# Substitutions in an antibody Fv modelled against a baseplate assembly protein

Target, the baseplate assembly protein of a Chloroflexota bacterium: MKNLVLPVTELPAGTRITTEGALTAQDLDDALATADPGALVALLDQHLFIAAYFRTFTVQKAGGKTTDIECIVLLFPDKAGPQAVVSGRGDAMLAFGYRPISVRQTFGDSSRAMSIDGVIRDPSGAQISVTNVRVLYALANVVVQISIQDDPKNVDPLDGVELASRELQYLRLSAPLAPPK

Starting Fv (heavy chain HC and light chain LC, each numbered sequentially): VH: DVQLQESGPSLVKPSQTLSLTCSVTGDVSKYAPWSWIRKFPGNRLEYMGFVEGNGFALYNPSLKSRISITRDTSKNQYYLDLNSVTTEDTATYYCANLRRDYWGQGTLVTVSA VL: DIVLTQSPATLSVTPGNSVSLSCRASQSVSSRLHWYQQKSHESPRLLIKYASTLESGIPSRFSGSGSGTDFTLSINSVETEDFGMYFCQQAYGFPLTFGGGTKLEIK

Structure prediction before any mutation:
């Protein structure tokens, strides 16, 4: 599982891994904020979900500011599960207020790229406006969600698309993918 | 065996900040989003917003910049701050995990001079 | 905001009889509509999710139907423990919204 997740070497020098670990189906249903309680657990069970792993990163910037990045990979026995997640999770994100991003290129077997504006609280307790860009794509028996979060003026929606493209290239060329029989 | 308990003042004066704490006990994913919902006199429910495990929050536009929802993962606590309150903010306030149908007991906050 | 209109506002029923509660959305919410019960001095309790799926532990006398804009909660053979408030809630768009409620009371 660790080898399927975006490696830190694909990110700017000085980027730090902040957290990582395995996720259960219930962890995924909790972590992936949707309006549909239990729907993701049911979809994962239907498609014989095997495992998930996540890694978060912090890219340090001037003035103590950061860009936050998250990569989540889900593993299935075949390609049907990943494509179902892209469709169902993508539709849930749209309903939750995410807006589609126009992209010129296809990601993997299927993909969704979206953004939303919200807030976070910095270490001093100040509320900061942020944009969260999420790209969700299927490739063979895995599905990947890439998220990038920063100040709206520092995040072009296409930056999340570019980061997802780097993970896709990593999966095709370097990571051990085992197509189901 | 998850329990949620709201705590904070039951009386707040107009123009002050209403501050509430939701304390969570039991085995709950630290990745779970937590919401605040209020029930006005007359049984109208209003969804106020949520905070995710990573600190990302989204608020009902009706509350604009008056609202802040935050968390302290080390204490397993979630906070609501509502600035510049008026008597129209008198309500029973609930913290909740809507995905798991976990609700606190609710705390009545009265805004009165 | 997506407005949910519940009718009737109050419904008086003799225990043992059946009732239906209506929830109408100002726009399609697909099947992303949930029903909650709230008794006096209690927190809301989920009854029906996704218009028609009964939540675990809820008696089978409760059922839900509808999609799009028109939804119905049905209680077959009402019991004394069923009296209280009933709210619909849409989970289609942000902010999440609730209906105005239907009070179910003894006739």

All structures and binding effects described here were computed, not measured.

## Step 1: HC P33E and R99F

HC Pro33, in CDR-H1, only grazed target Asp30. HC Arg99, in CDR-H3, formed a salt bridge with target Asp29, hydrogen-bonded to its backbone and lay against target Thr34 and Pro37.

Together, P33E and R99F were predicted to impair binding, and the starting design remained the reference. The variant could not be placed reliably on the target. Phenylalanine cannot reproduce arginine's polar bonds, and a glutamate near target Asp30 might be repelled, so either substitution could have been responsible.

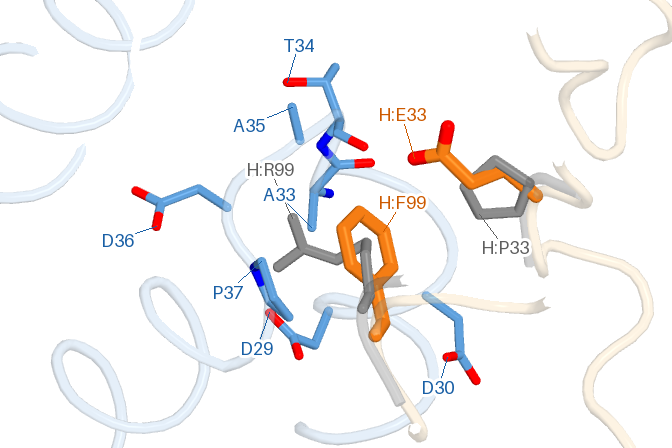
HC R99F and P33E near target Asp29, Asp30, Thr34 and Pro37, with old side chains in gray, new ones in orange and target residues in blue. Here and below, any dashes link polar atoms that lie close in one sampled model; the text goes by what most predictions agree on, which may be fewer bonds.

## Step 2: HC A32S and R99Q

HC Ala32 rested against target Asp30, while HC Arg99 held its salt bridge to target Asp29. With A32S and R99Q, predicted affinity increased, and this design became the reference.

HC Gln99 hydrogen-bonded to the side chain and backbone of target Asp29, contacted Ala33 and made a main-chain bond with Gly38. HC Ser32 only brushed the target. Nearby, HC Pro33 settled against target Thr34 and Phe96, and HC Leu98 against target Ala35, although HC Ser29 lost its packing with target Asp30. A neutral amide may suit this exposed backbone better than arginine does, but the substitutions were not tested separately.

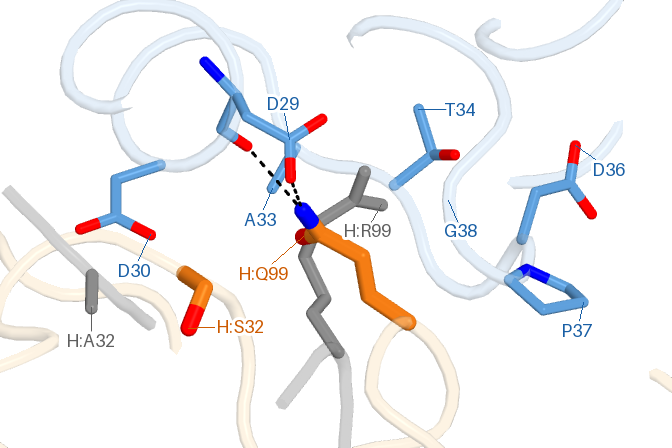
HC R99Q and A32S beside target Asp29, Asp30, Ala33 and Gly38.

## Step 3: HC G55Q and LC K49H

HC Gly55, in CDR-H2, sat just within reach of target Val119 and Ile120, and the framework residue LC Lys49 leaned on target Pro37. The pair of substitutions was predicted to be strongly deleterious.

No dependable model of the complex emerged to explain this. The CDR-H2 turn may favor glycine's flexibility, or histidine may have fitted poorly against the target proline.

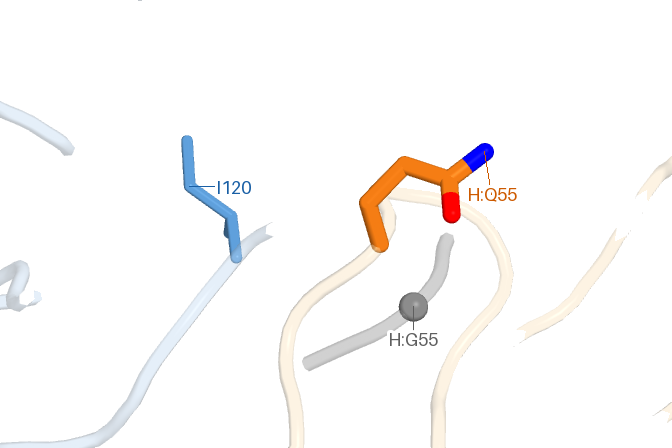
HC G55Q next to target Ile120.

## Step 4: HC Y31D and G55R

HC Tyr31 lay across target Asp30 and Ala31, and HC Gly55 skirted target Val119 and Ile120. Introducing aspartate and arginine, respectively, was predicted to be neutral, so the reference was kept.

The Fv, however, adopted a different pose, with HC Asp31 against target Pro37 and HC Arg55 marginally contacting target Asp30 and Ala31. The result therefore said little about how either residue would fare in the original orientation.

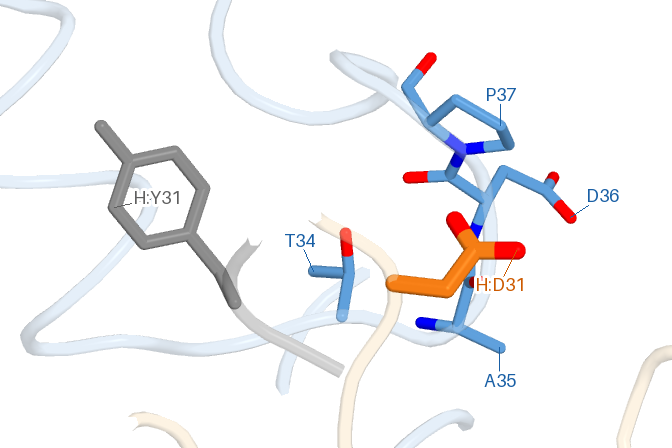
HC Y31D near target Thr34 to Pro37, with the old binder superimposed on the new pose.

## Step 5: HC G55D with LC A91T and L96I

All three original residues made only glancing contacts: HC Gly55 with target Val119 and Ile120, LC Ala91 with target Asp36 and Ala95, and LC Leu96 with target Ala35 and Ala95. The variant was expected to be a weaker binder than the reference.

LC Thr91 gained a hydrogen bond to target Asp36, LC Ile96 pressed against target Ala35, and HC Asp55 stayed peripheral. These contacts did not explain the decline, though a conformational cost of replacing glycine was possible.

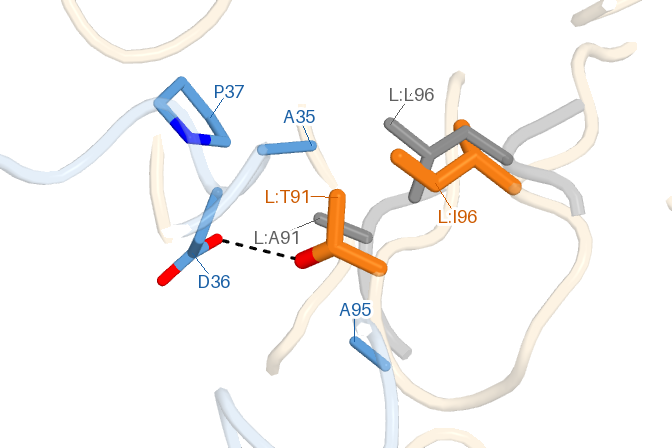
LC A91T and L96I with target Ala35, Asp36, Pro37 and Ala95.

## Step 6: HC L58F and LC L96I

HC Leu58, in CDR-H2, made hydrophobic contact with Ile116 on a target strand, while LC Leu96 lightly touched target Ala35 and Ala95. Predicted affinity decreased sharply with these substitutions.

The binding orientation was left uncertain. Because LC Ile96 had been compatible with a defined complex in step 5, crowding by the rigid ring of HC Phe58 seemed the likelier cause.

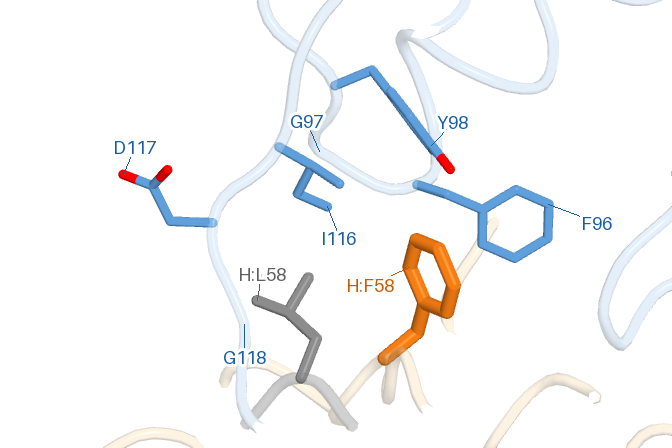
HC L58F among target Phe96, Gly97, Ile116 and Asp117.

## Step 7: HC N54S with LC Y50P and F94Y

HC Asn54 scarcely reached target Gln149, whereas LC Tyr50 covered target Asp36 and Ala39. LC Phe94 lay against target Phe96 and Gly97 and shared a main-chain hydrogen bond with target Ala95. The combination was predicted to be severely damaging.

There was no trustworthy pose to inspect. Proline removed an aromatic surface and could have distorted CDR-L2, while the hydroxyl of LC Tyr94 may have been unwelcome at a nonpolar contact.

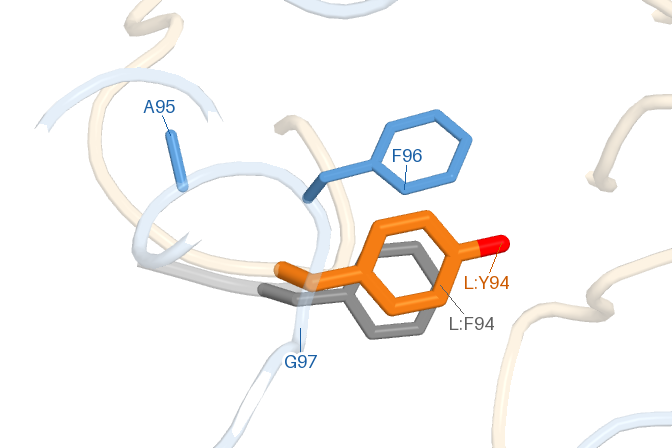
LC F94Y beside target Ala95, Phe96 and Gly97.

## Step 8: HC G55L and Q99T

HC Gly55 bordered target Val119 and Ile120, and HC Gln99 engaged target Asp29, Ala33 and Gly38. G55L with Q99T was predicted to impair binding greatly, leaving the step 2 design as the reference.

New contacts could not be assigned with confidence. Short, branched threonine probably could not replace the amide's hydrogen bonds, and the loss of glycine may have added to the cost.

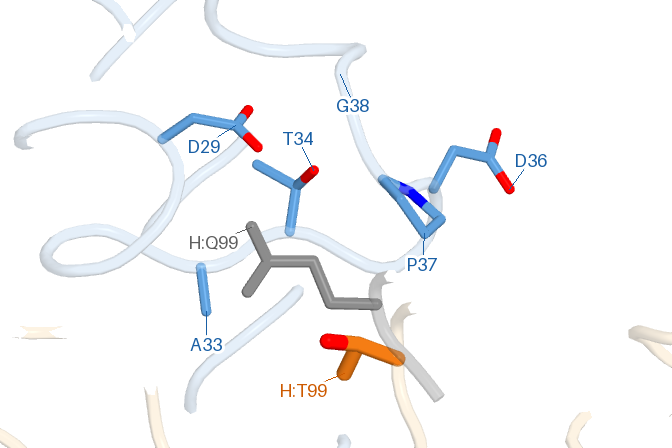
HC Q99T facing target Asp29, Ala33 and Gly38.

## Step 9: HC Y31R and L58K

HC Tyr31 contacted target Asp30 and Ala31, and HC Leu58 contacted target Ile116. With Y31R and L58K the Fv was expected to be a much stronger binder, and it became the reference.

HC Arg31 stayed against target Ala31 and formed a salt bridge with Glu70. HC Lys58 retained target Ile116, added Gly97 and hydrogen-bonded to the backbone of Asp117. HC Phe56 also reached target Asp117, while some contacts around target Asp30 to Ala35 were exchanged or lost. Both new side chains plausibly helped in the same way, preserving packing through their aliphatic stems while offering a positive tip to an acidic surface.

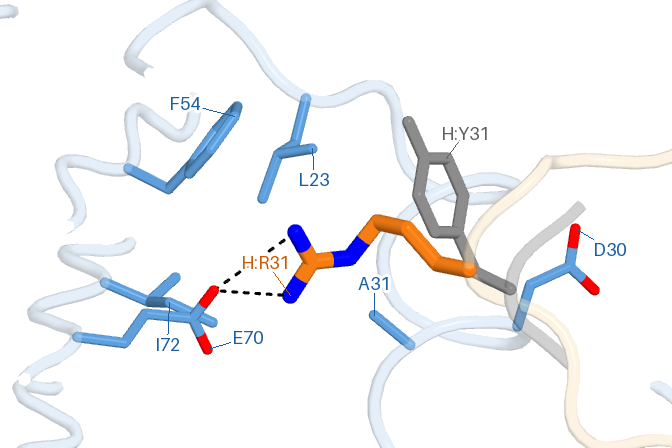
HC Y31R with target Asp30, Ala31, Phe54 and Glu70.

## Step 10: HC K30P, E52S and Q99N

HC Lys30 had no persistent target contact, and HC Glu52 by now only skimmed target Ala33 and Tyr98. HC Gln99 bonded to the backbone of target Asp29 and touched Ala33 and Thr34. The three substitutions were predicted to be beneficial as a set and were carried into the reference.

HC Asn99 bridged the backbones of target Asp29 and Asp36. HC Leu98 regained target Ala35, and LC His34 and Leu46 closed onto target Pro37, though HC Phe56 lost target Ile120. The shorter amide may have let the target loop sit closer. HC Pro30 and Ser52 made no steady contacts, so any contribution from them was presumably indirect.

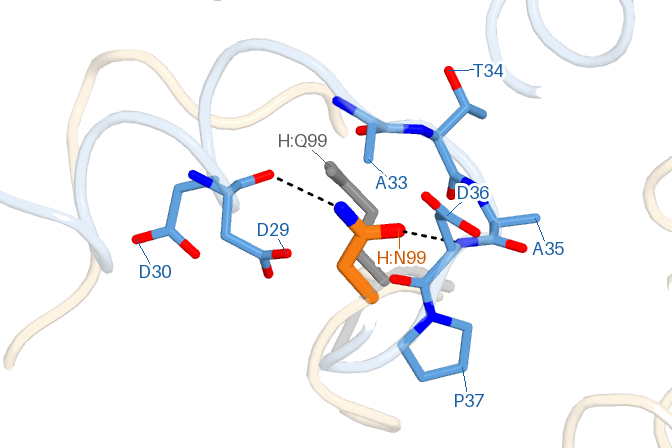
HC Q99N alongside target Asp29, Ala33 and Asp36.

## Step 11: HC R31K and K58L

HC Arg31 was paired with target Glu70, and HC Lys58 spanned target Gly97, Ile116 and the Asp117 backbone. Combining R31K with the return to leucine caused a large decrease in predicted affinity.

HC Lys31 kept only target Ala31, and HC Leu58 only target Ile116. CDR-H3 also lost its contact with target Ala35 and its bond to Asp36. This supported the value of the polar interactions gained in step 9, without showing which mattered more.

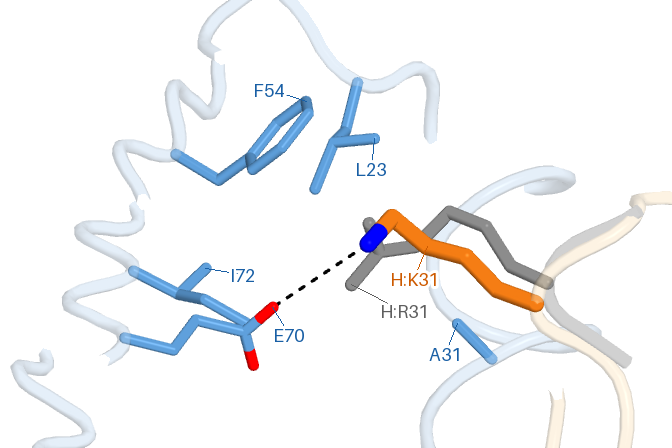
HC R31K near target Ala31, Phe54 and Glu70.

## Step 12: HC K58L and LC R32K

HC Lys58 donated its hydrogen bond to the target Asp117 backbone, while LC Arg32 formed a salt bridge with target Asp36 and touched Ala92. This variant was expected to be a far weaker binder.

LC Lys32 preserved the salt bridge but lost target Ala92, and HC Leu58 again reached only target Ile116. The bond from HC Asn99 to target Asp36 and the contact of LC Ala91 with target Ala35 also disappeared. A second large loss involving K58L suggested that HC Lys58 was important, although it was never changed alone.

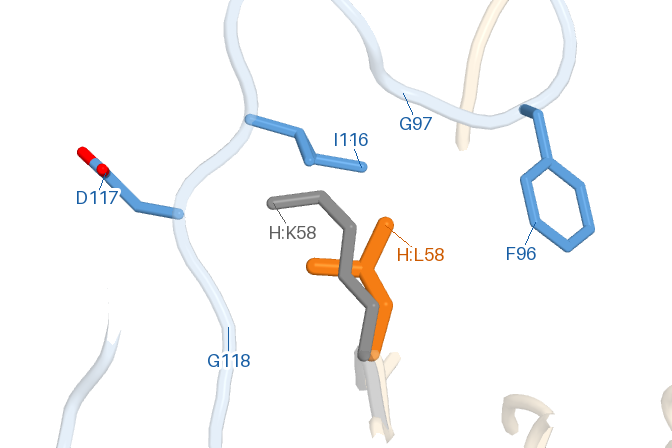
HC K58L beside target Gly97, Ile116 and Asp117.

## Step 13: HC R31K and F56V with LC Y92M

HC Arg31 engaged target Ala31 and Glu70, and HC Phe56 spread over target Ile116, Asp117, Gly118 and Val130. LC Tyr92 grazed target Asp91, Leu94 and Ala95. The substitutions were predicted to be highly deleterious.

This time HC Lys31 kept the salt bridge and added target Phe54, and HC Asn54 gained a bond to target Gln149. LC Met92 remained marginal. HC Val56, however, reached only target Gly118 and Val130, making reduced coverage of the strands the most plausible cause.

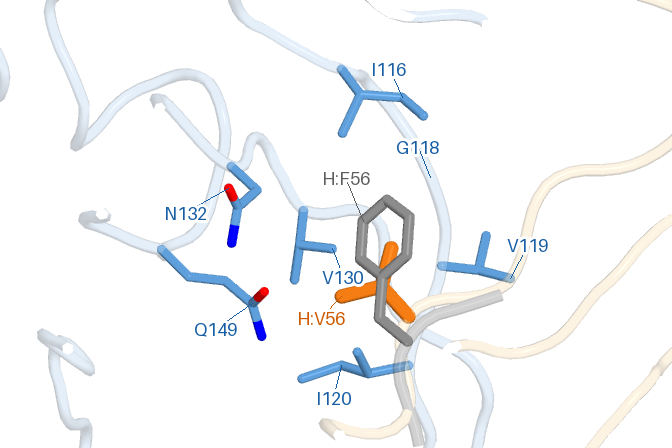
HC F56V over target Ile116, Gly118 and Val130.

## Step 14: HC N54Q and F56L

HC Asn54 lay at the fringe of target Gln149, close to the strand surface covered by HC Phe56. N54Q with F56L was predicted to impair binding severely.

HC Gln54 gained hydrogen bonds to target Asn132 and Gln149. HC Leu56 kept most of the ring's partners but lost target Asp117, and HC Leu98 lost target Ala35. These modest changes only partly explained so large an effect. A flat ring may fit over target Gly118 more closely than either branched side chain tried.

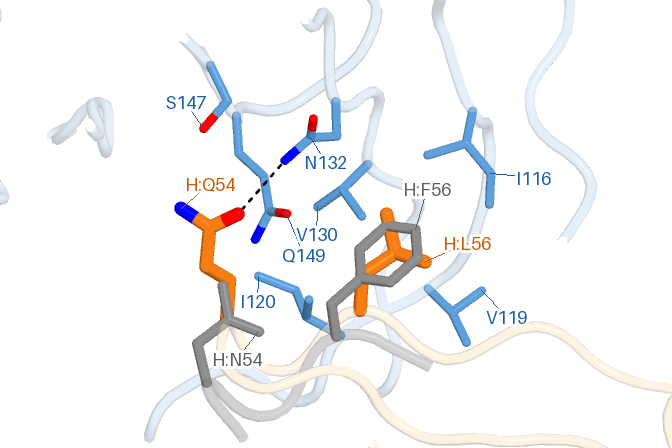
HC F56L and N54Q with target Ile116, Val130, Asn132 and Gln149.

## Step 15: HC L98A with LC Y50M and Y92W

HC Leu98 touched target Ala35. LC Tyr50 hydrogen-bonded to the backbone and side chain of target Asp36 and lay against Pro37 and Ala39, while LC Tyr92 sat loosely by target Asp91, Leu94 and Ala95. Predicted affinity decreased when all three were replaced.

HC Ala98 contacted target Phe96, and LC Trp92 gained packing with target Leu94 and a main-chain bond to Ala95. LC Met50, though, merely touched target Asp36, to which HC Asn99 also lost its bond. The loosened hold on this loop probably outweighed the gains.

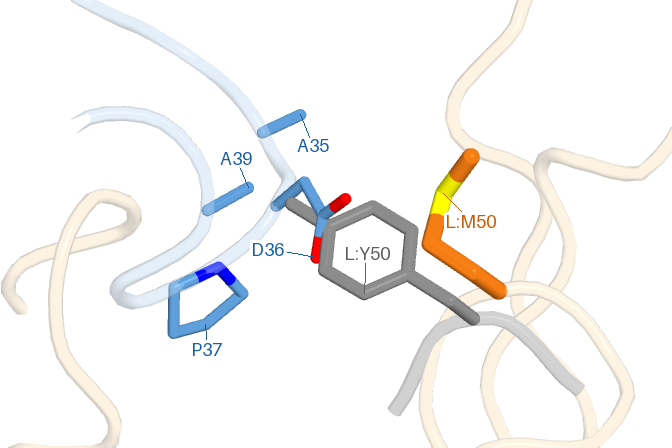
LC Y50M next to target Asp36, Pro37 and Ala39.

## The final design and what the predictions favor

The best design was that of step 10, carrying HC K30P, Y31R, A32S, E52S, L58K and R99N. Its interface was modelled with confidence, and it was expected to be a much stronger binder than the starting Fv.

Final sequence: VH: DVQLQESGPSLVKPSQTLSLTCSVTGDVSPRSPWSWIRKFPGNRLEYMGFVSGNGFAKYNPSLKSRISITRDTSKNQYYLDLNSVTTEDTATYYCANLNRDYWGQGTLVTVSA VL: DIVLTQSPATLSVTPGNSVSLSCRASQSVSSRLHWYQQKSHESPRLLIKYASTLESGIPSRFSGSGSGTDFTLSINSVETEDFGMYFCQQAYGFPLTFGGGTKLEIK

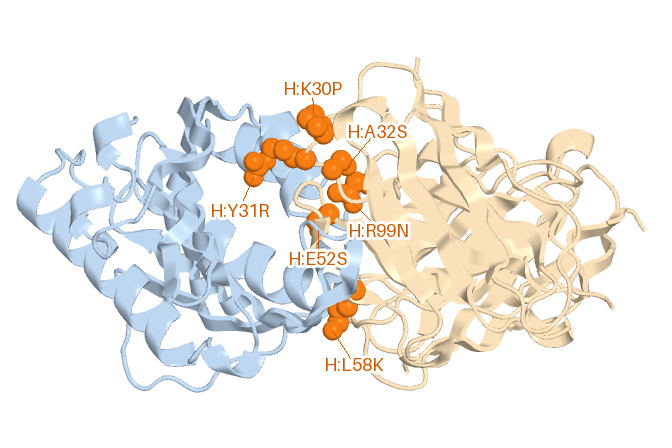
The whole final complex, with the target in pale blue, the binder in pale orange and side chains that differ from the start as orange spheres.

Along target Asp29 to Ala39, the predictions favored hydrogen bonding to the backbone combined with close packing. An amide at HC 99 suited this, with asparagine in the best design, as did tyrosine at LC 50. HC Arg100 and LC Arg32 supplied salt bridges to target Asp30 and Asp36, respectively.

On the target strands, the preference was for an aromatic ring at HC 56 and long, positive side chains at HC 58 and HC 31: lysine reaching the target Asp117 backbone, and arginine reaching target Glu70. HC Phe50 and LC Phe94 provided nonpolar contact with target Phe96.

The predictions argued against aliphatic residues at HC 56, hydrophobic ones at HC 58, phenylalanine or threonine at HC 99, and removal of LC Tyr50. No variant that replaced HC Gly55 improved predicted binding, and extra hydrogen bonds did not rescue designs that gave up established contacts. Because substitutions always came in groups, each of these positional preferences remains an inference.